How does a small helical protein grip a surface that is part oil and part polar? The target here, a bacterial short subunit dehydrogenase, offers helices and loops where methionines, leucines and valines lie close to hydroxyl groups and charges. A binder has to cover the nonpolar side chains without leaving polar groups buried and unpaired. Every structure and outcome that follows is a computational prediction, and none comes from an assay.

Target sequence: MLINNAGVMIPPLSRTADGFELQFGTNHLGHFALTNLLLPRVRDRVVTVSSTGHRVGSIDFDDLNWERKPYRAMPAYAQSKLANLLFTSELQRRLTGVGSPVIATAAHPGMAATNLLRSSGRRGLLHRAQEAVACLFAQSDDDGALPTLYAAVADLPGDSYAGPGGFMQGRGAPELVDRASNARDAEVARRLWRVSEELTGVAFPTALSRSA

Starting binder: SNDNNSAEAREAMQVIELFYTAYDYLERQYKRLAEKFRKGKISKKEFKRLKRLKKLRPVFKKISKEIKEEYG

Modelled complex:
């Protein structure tokens, strides 16, 4: 099993040694290259960690690495997490095409929301998002992780309970949880794969293709 | 707010990730209970929950659209 879980979140504009924008370079291109180099030795599955933040992402093929447009750390993060799901889909297509028994899956590990969600000074859109989450969990008390997450999102008095971990904590095998149409676009996934081969100099392994 | 402030941007993305994790959960629960309702297998307690989830769906949908417009 190979697990692609290394990543960076919302740094200032930085670049890898190869000149890639740090989030795209680390969260996607690094995993892309390593997976393809190691794939002949993988027996069962490749798991790639993404985020529900991918839902606000898009792939900007005209400037993947933020070289021409002003850097925005959140869109760059979301692009990299969307890329994780597109990579998983295209990897699975290629494994299937060569008759490999290896499967590609994606997962998100859930959230540890304790300190962030106590920040009650928020106004506007993000406050409304927190309130909607609180309303959902106030009406749903059947999940073992949900009471902890409810305590973290609600605007509660000073001796309120905010436990560690998100409601996905302690869940079993990774699974693809993406429902956004941008992560299901096979043409974008194929294009991203080709560009990633060009940027990294690493291709889908020839030996694996022949061993089908 | 300013997306270039790393600390503020990290907090905003964590709220967005929490929101979409909750939205995915809402949609999964709604679809499961709606299927039970369609098959005539839904309990009174489950039907009350289905109705509450149905009221929340447009709220989450509107917020999701606004998040994509502002942060996408």
């Amino acid at each position: 099993m190979l697990i692609n879980n290394a990543g960076v979140m919302i740094p200032p504009l930085s670049r890898t040694a190869d000149g890639f924008e740090l989030q795209f370079g680390t969260n996607h291109l690094g995993h892309f290259a390593l997976t393809n180099l190691l794939l002949p030795r993988v027996r069962d599955r490749v798991v790639t960690v993404s985020s529900t933040g991918h839902r606000v992402g898009s792939i900007d093929f005209d400037d993947l690495n933020w070289e021409r447009k002003p850097y925005r750390a959140m869109p760059a993060y979301a692009q990299s997490k969307l890329a994780n799901l597109l990579f998983t889909s295209e990897l699975q297509r290629r494994l299937t095409g060569v008759g490999s028994p290896v499967i590609a899956t994606a997962a998100h590990p859930g959230m540890a929301a304790t300190n962030l969600l106590r920040s009650s000074g928020r106004r506007g859109l993000l406050h409304r998002a927190q309130e909607a989450v609180a309303c959902l969990f106030a009406q749903s008390d059947d999940d073992g992780a949900l009471p902890t997450l409810y305590a973290a999102v609600a605007d509660l008095p000073g001796d309120s309970y905010a436990g560690p971990g998100g409601f996905m904590q302690g869940r079993g095998a990774p699974e693809l949880v993406d429902r956004a149409s941008n992560a299901r676009d096979a043409e974008v996934a194929r294009r991203l794969w080709r560009v990633s081969e060009e940027l990294t100099g690493v291709a889908f392994p020839t030996a694996l293709s022949r061993s089908a | 707010s300013n997306d270039n402030n790393s600390a503020e941007a990290r907090e905003a993305m964590q709220v967005i990730e929490l929101f979409y994790t909750a939205y995915d959960y809402l949609e999964r629960q709604y679809k499961r209970l709606a299927e039970k309702f369609r098959k005539g297998k839904i309990s009174k307690k489950e039907f009350k929950r289905l109705k509450r989830l149905k009221k929340l769906r447009p709220v989450f949908k509107k917020i999701s659209k606004e998040i994509k417009e502002e942060y996408g």

The binder has 72 residues and meets the target with two helices. Each candidate adds mutations to the best design so far, initially the starting binder, and is compared with it. Mutated positions are always the binder's.

We begin with Asp3Val, in the N-terminal loop, and Ile16Lys, in the first helix. The pair is predicted to be harmless, but brings no gain and is not kept. Position 3 has no steady target contact either way. Ile16 only grazes the target's Val56, Met74 and Leu126, and lysine finds no lasting partner. The pose shifts, and the binder's Arg10 loses its hydrogen bonds to the target backbone, with no evident net cost.

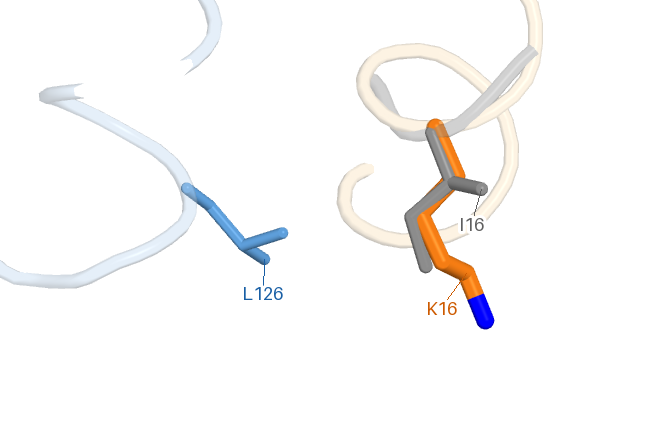
Ile16Lys near the target's Leu126, with the old binder laid onto the new pose, the old side chain gray, the new one orange and the target blue. The close-ups each come from a single predicted structure, whose polar contacts are dashed; the discussion ignores those that don't recur across predictions.

Next, Asp3Gln is paired with Tyr25Ser in the first helix. Predicted binding is about the same, so the starting design stays. Residue 3 again has no steady contact. Tyr25 lies against the target's Phe137 and hydrogen-bonds to its Ser140, and the small serine does neither. Even a convincing aromatic contact, it seems, can be dispensable.

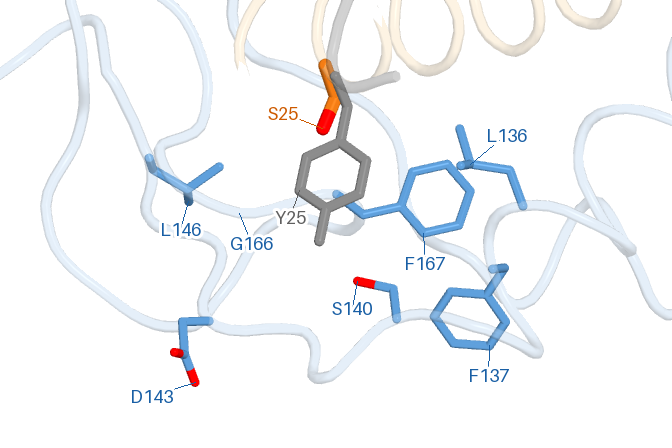
Tyr25Ser with the target's Leu136, Phe137, Ser140 and Phe167.

Ser6Tyr and Ala9Gln both sit early in the first helix. This candidate is expected to be a much stronger binder and becomes the best design so far. Where serine only brushes the target's Ile10, Pro11 and Pro12, tyrosine rests on them and on Ala73. Gln9 touches the target's Met74, as alanine did. Aromatic rings lie well against proline rings, so the tyrosine is the likelier cause, although the two mutations are not separated.

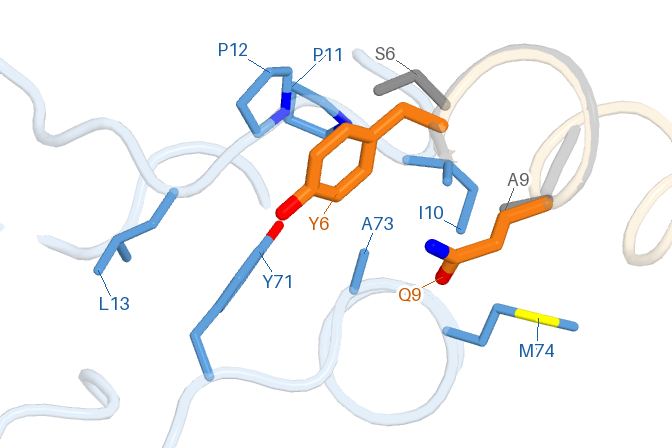
Ser6Tyr and Ala9Gln with the target's Ile10, Pro11, Pro12, Ala73 and Met74.

Further along that helix, Glu11Lys with Ala12His is predicted to be harmless, and is set aside for lack of a gain. Reversing the charge at 11 removes a salt bridge to the target's Arg122. Histidine at 12 keeps alanine's contact with the target's Met74 and extends to Leu126. The effects may cancel, or both may be small, as exposed salt bridges often contribute little.

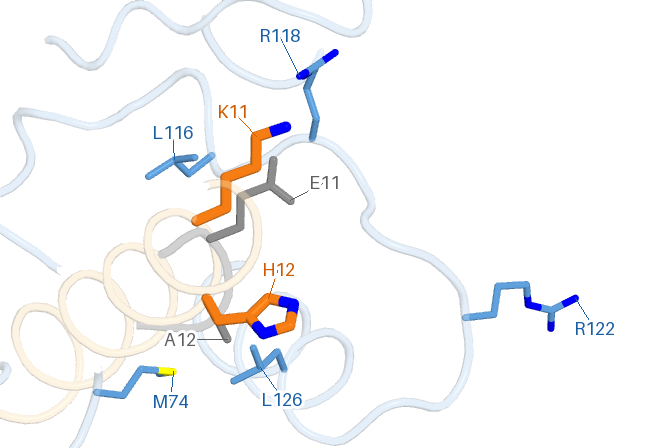
Ala12His and Glu11Lys with the target's Met74, Arg122 and Leu126.

Now take Tyr6Ser with Thr21Gln, in the middle of the first helix. The result is expected to be a weaker binder and is dropped. Serine gives up the ring's broad contact with the target's Ile10, Pro11, Pro12 and Ala73. Gln21 trades threonine's hydrogen bond to the target's Thr52 for bonds to the backbone of Met111 and Phe167, and touches Gly110. Either mutation could be responsible, but the new hydrogen bonds evidently do not rescue the pair.

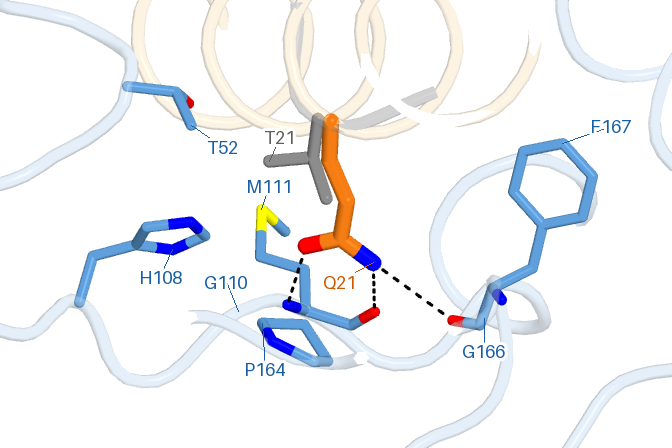
Thr21Gln with the target's Thr52, Gly110, Met111 and Phe167.

Leu26Met in the first helix and Arg52Phe in the second are predicted to make little difference, and neither is adopted. Methionine covers the target's Leu136 just as leucine does. Phe52 cannot form arginine's hydrogen bond to the backbone of the target's Gln139, but still leans on that residue and adds Cys135. This looks like an even exchange of polar for nonpolar contact.

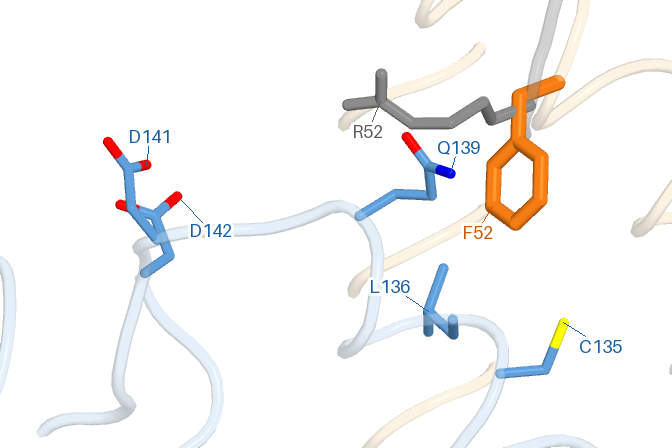
Arg52Phe with the target's Cys135, Leu136 and Gln139.

The combination of Val15Ala and Glu17Lys, both in the first helix, is predicted to be very harmful and is discarded. No binding pose can be modelled with confidence, so we can reason only from what is removed. Val15 rests on the target's Leu126 and Gln130. Glu17 hydrogen-bonds to the target's Ser51 and Tyr77 and lies against Met111. Lysine cannot accept hydrogen bonds with its side chain and has the opposite charge, which plausibly spoils this polar pocket, while alanine offers less surface than valine.

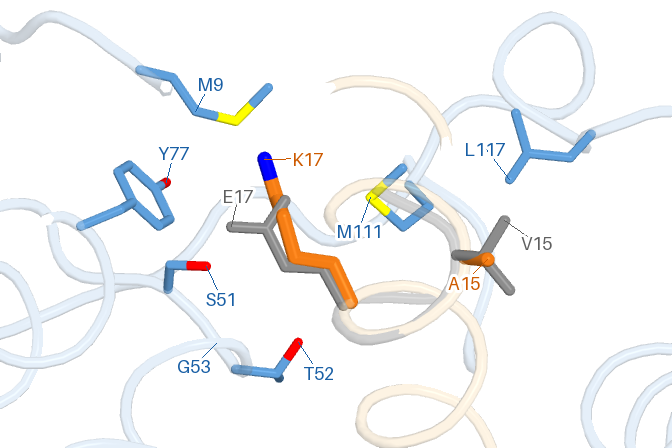
Glu17Lys and Val15Ala with the target's Ser51, Thr52, Tyr77 and Met111.

Consider Met13Ile with Leu26Tyr, again in the first helix. This candidate is expected to be a far weaker binder and goes no further. Met13 nestles among the target's Met9, Ile10, Met74 and Tyr77, and isoleucine loses Met9. Tyr26 keeps leucine's contact with the target's Leu136. Elsewhere, the binder's Gln9 and Arg52 lose packing contacts. A branched side chain may fit where flexible methionine did only awkwardly, or the ring at 26 may be too bulky; the contacts do not settle it.

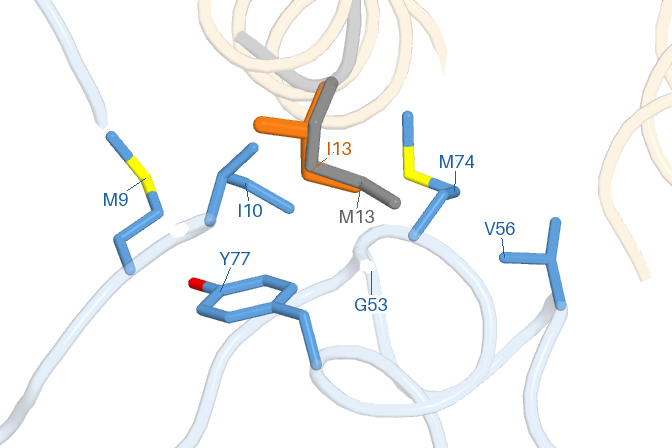
Met13Ile with the target's Met9, Ile10, Met74 and Tyr77.

Val15Leu with Glu17Asp is predicted to be harmful, and the best design so far stands. Leucine keeps valine's contacts and adds the target's Arg122. Aspartate preserves the charge at 17 but is one carbon shorter. It loses the target's Ser51, Tyr77 and Met111 and hydrogen-bonds to the backbone of Gly53 instead. The likely lesson is that an acid needs the right reach as well as the right charge.

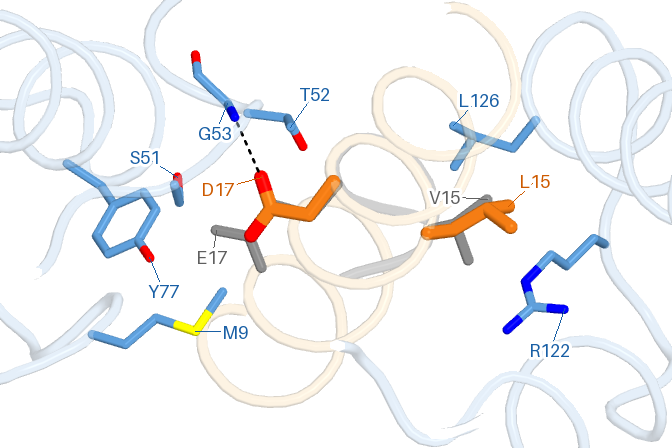
Glu17Asp and Val15Leu with the target's Ser51, Gly53, Tyr77, Arg122 and Leu126.

Back near the start of the first helix, Gln9Ala with Arg10Leu is predicted to be severely harmful and is rejected. The complex has no reliable modelled pose. Beforehand, Gln9 touches the target's Met74, while Arg10 lies along the target's Met9 and Ile10 and hydrogen-bonds to the Ile10 backbone. Since the starting binder manages with alanine at 9, suspicion falls on Leu10, which is shorter than arginine and has no side-chain donor.

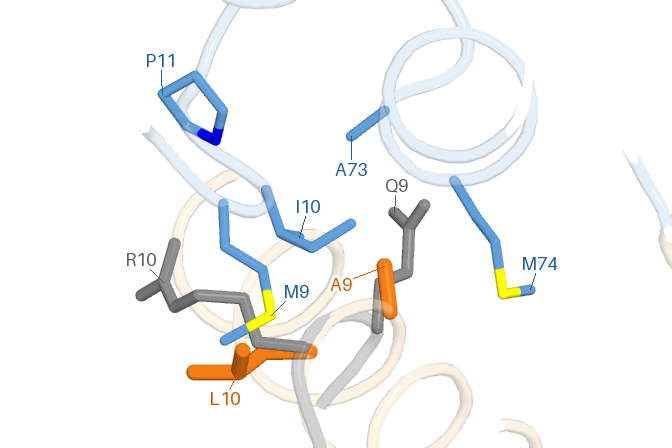
Arg10Leu and Gln9Ala with the target's Met9, Ile10 and Met74.

Another candidate carries Val15Ile and, late in the first helix, Arg28Tyr. It is expected to be a stronger binder, and both mutations are carried forward. Isoleucine holds on to the target's Leu126 and Gln130, and with its extra carbon also reaches Arg122. Tyr28 touches the target's Gly165, giving up arginine's salt bridge to Glu175 and hydrogen bond to the Pro164 backbone. Added nonpolar contact may outweigh those polar links, but we cannot say which position supplies the gain.

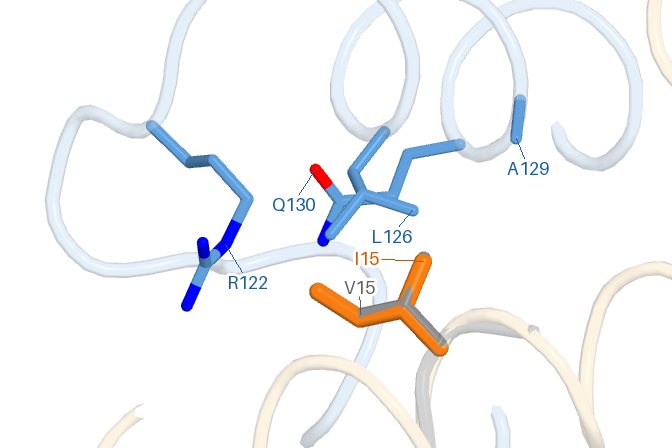
Val15Ile with the target's Arg122, Leu126, Ala129 and Gln130.

Gln29Asn in the first helix and Leu56Ile in the second are predicted to be harmless, with no advantage to justify keeping them. Neither amide at 29 engages the target steadily. At 56, leucine and isoleucine both cover the target's Cys135 and Leu136, so this patch appears to accept either shape.

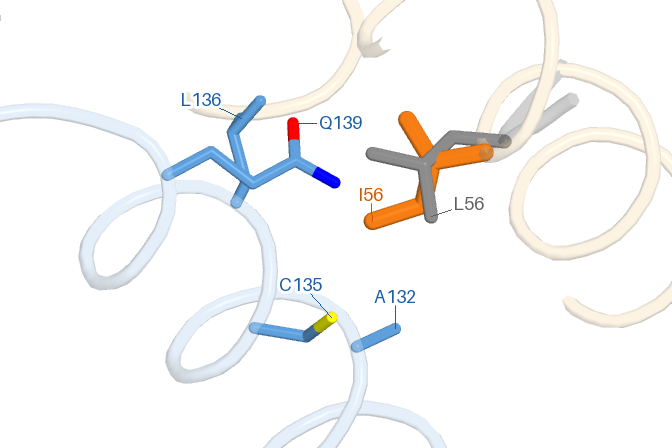
Leu56Ile with the target's Ala132, Cys135, Leu136 and Gln139.

With Tyr6Val and Tyr20His, both in the first helix, we expect a much weaker binder, and the tyrosines stay. Tyr6 here spans the target's Pro11, Pro12 and Ala73, whereas valine reaches only Pro12. Tyr20 covers the target's Thr52, Arg55 and Val56, whereas the smaller, more polar histidine retains only Arg55. Both mutations shrink the covered surface, and both may contribute.

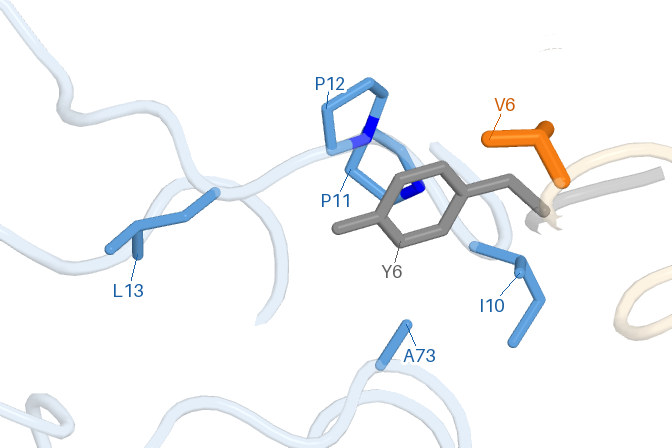
Tyr6Val with the target's Ile10, Pro11, Pro12 and Ala73.

The pairing of Met13Tyr and Tyr25Phe is predicted to be very harmful and is not retained. Tyr13 keeps methionine's neighbours on the target, touches Gly53 and hydrogen-bonds to Ser51. Meanwhile, the binder's Glu17 loses its bond to the target's Tyr77. Phe25 stays on the target's Phe137 but exchanges Phe167 and Met168 for Gly166. Because position 25 tolerated serine earlier, the likelier problem is the ring at 13 crowding the glutamate's pocket. More contacts need not mean a better fit.

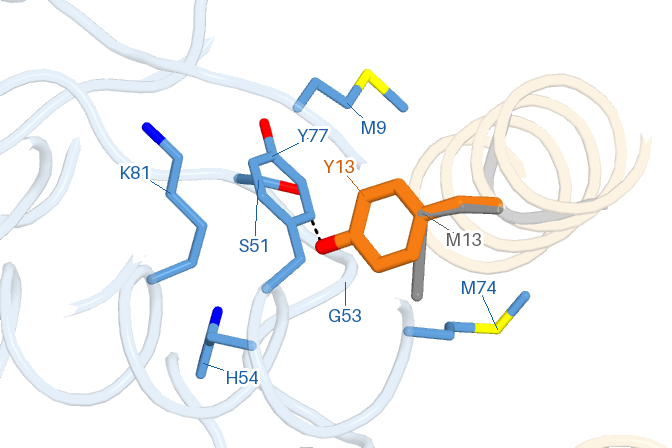
Met13Tyr with the target's Met9, Ser51, Gly53, Met74 and Tyr77.

In the second helix, Phe60Leu with Ile63Trp is expected to give a far weaker binder, so both are dropped. Phe60 covers the target's Ala132, Val133 and Leu136, and leucine keeps only Leu136. Trp63 stays on the target's Arg128 but shifts from Ala129 to Ala132. The binder's Ile15 and Leu56 also lose contacts, with the target's Leu126 and Cys135 respectively. Moving the bulk along the helix probably upsets how the binder seats against this nonpolar stretch.

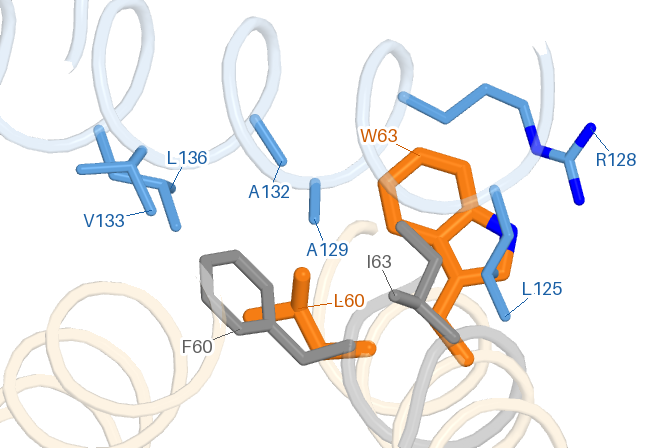
Ile63Trp and Phe60Leu with the target's Arg128, Ala129, Ala132, Val133 and Leu136.

Tyr6Ser with Ile15Val restores two starting residues and is predicted to be harmful. The best design so far is unchanged. Serine again only skims the target's Ile10, Pro11 and Pro12, and valine no longer reaches the target's Arg122. This fits the idea that the larger side chains are useful, without apportioning the loss between them.

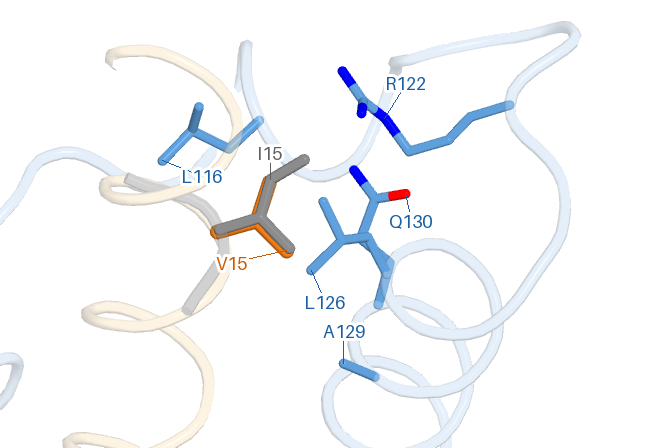
Ile15Val with the target's Arg122, Leu126 and Gln130.

Ala12Met and Gln14Arg, close together in the first helix, are predicted to be helpful, and this candidate becomes the best design so far. Methionine extends alanine's contact with the target's Met74 to Leu126, placing a flexible nonpolar chain between them. Arg14 rests on the target's Leu116, as glutamine did. Met12 offers the more visible explanation, but histidine reached the same residues without a net gain when paired with Glu11Lys. Nonpolar character or the partner mutation may make the difference.

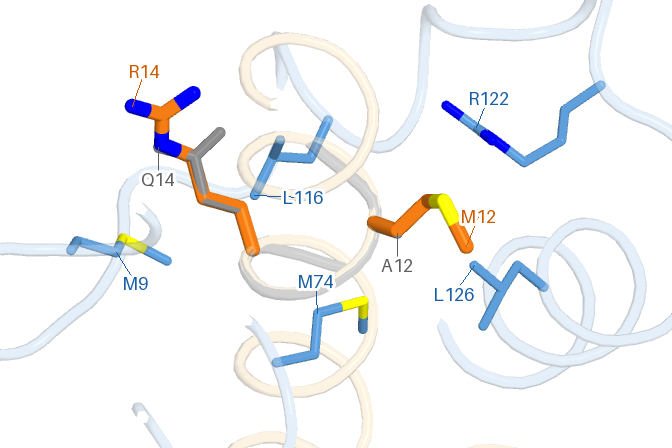
Ala12Met and Gln14Arg with the target's Met74, Leu116, Arg122 and Leu126.

Arg10Met with Glu17Asn is expected to be a much weaker binder and is discarded. Met10 still touches the target's Met9 but loses both packing and hydrogen bonding to Ile10. Asn17 keeps a bond to the target's Ser51 and adds one to the Gly53 backbone, yet, like aspartate, misses Tyr77 and Met111. The binder's Thr21 also loses its bond to the target's Thr52. Both polar anchors are disturbed, so either could account for the decline.

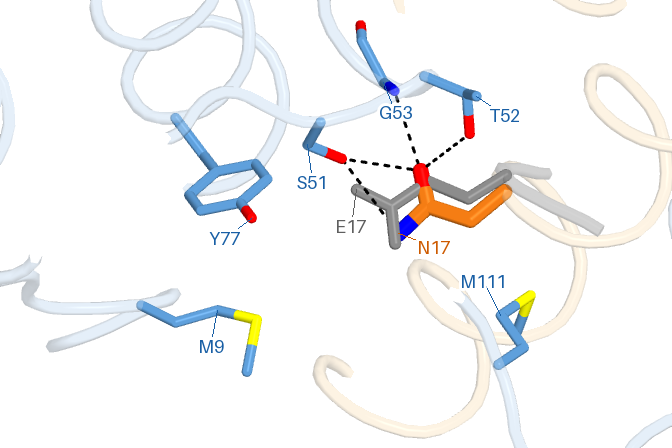
Glu17Asn with the target's Ser51, Thr52, Gly53, Tyr77 and Met111.

The best design overall carries Ser6Tyr, Ala9Gln, Ala12Met, Gln14Arg, Val15Ile and Arg28Tyr. It is expected to be a far stronger binder than the starting design, and its interface is modelled with confidence.

Final binder: SNDNNYAEQREMMRIIELFYTAYDYLEYQYKRLAEKFRKGKISKKEFKRLKRLKKLRPVFKKISKEIKEEYG

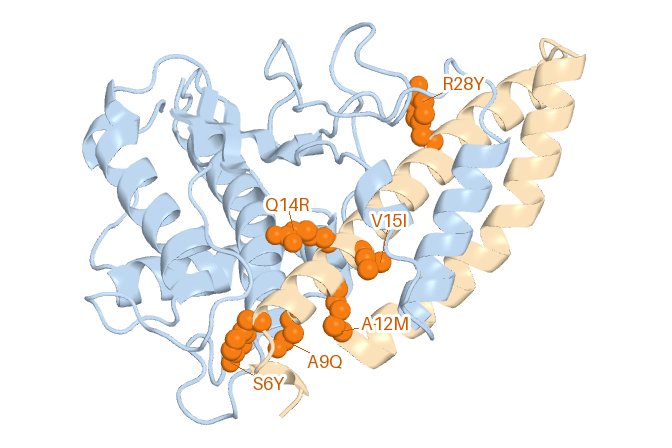
The whole final complex, with the target pale blue, the binder pale orange and the side chains that differ from the start as orange spheres.

What, then, does this target want? Since mutations come in pairs, the preferences at individual positions are inferences. The predictions favor a first helix anchored by polar side chains with enough reach: Glu17 for the target's Ser51 and Tyr77, and Arg10 for the backbone of the target's Ile10. Between them, they favor flexible, unbranched Met13.

Around these anchors, the predictions favor well-fitted nonpolar coverage. Tyr6 lies on the target's Pro11 and Pro12, Met12 on its Met74 and Leu126, Ile15 on its Arg122, Leu126 and Gln130, and Tyr20 on its Thr52, Arg55 and Val56. In the second helix, aromatic Phe60 and aliphatic Ile63 suit the target's stretch from Arg128 to Leu136. Binder positions 3, 11, 16, 25, 29, 52 and 56 appear more forgiving, at least of the substitutions tried.

The changes to avoid, on these predictions, are shortening or reversing the charge of residue 17, removing the hydrogen-bond donor at 10, putting a branched or aromatic side chain at 13, and shrinking the rings at 6, 20 and 60.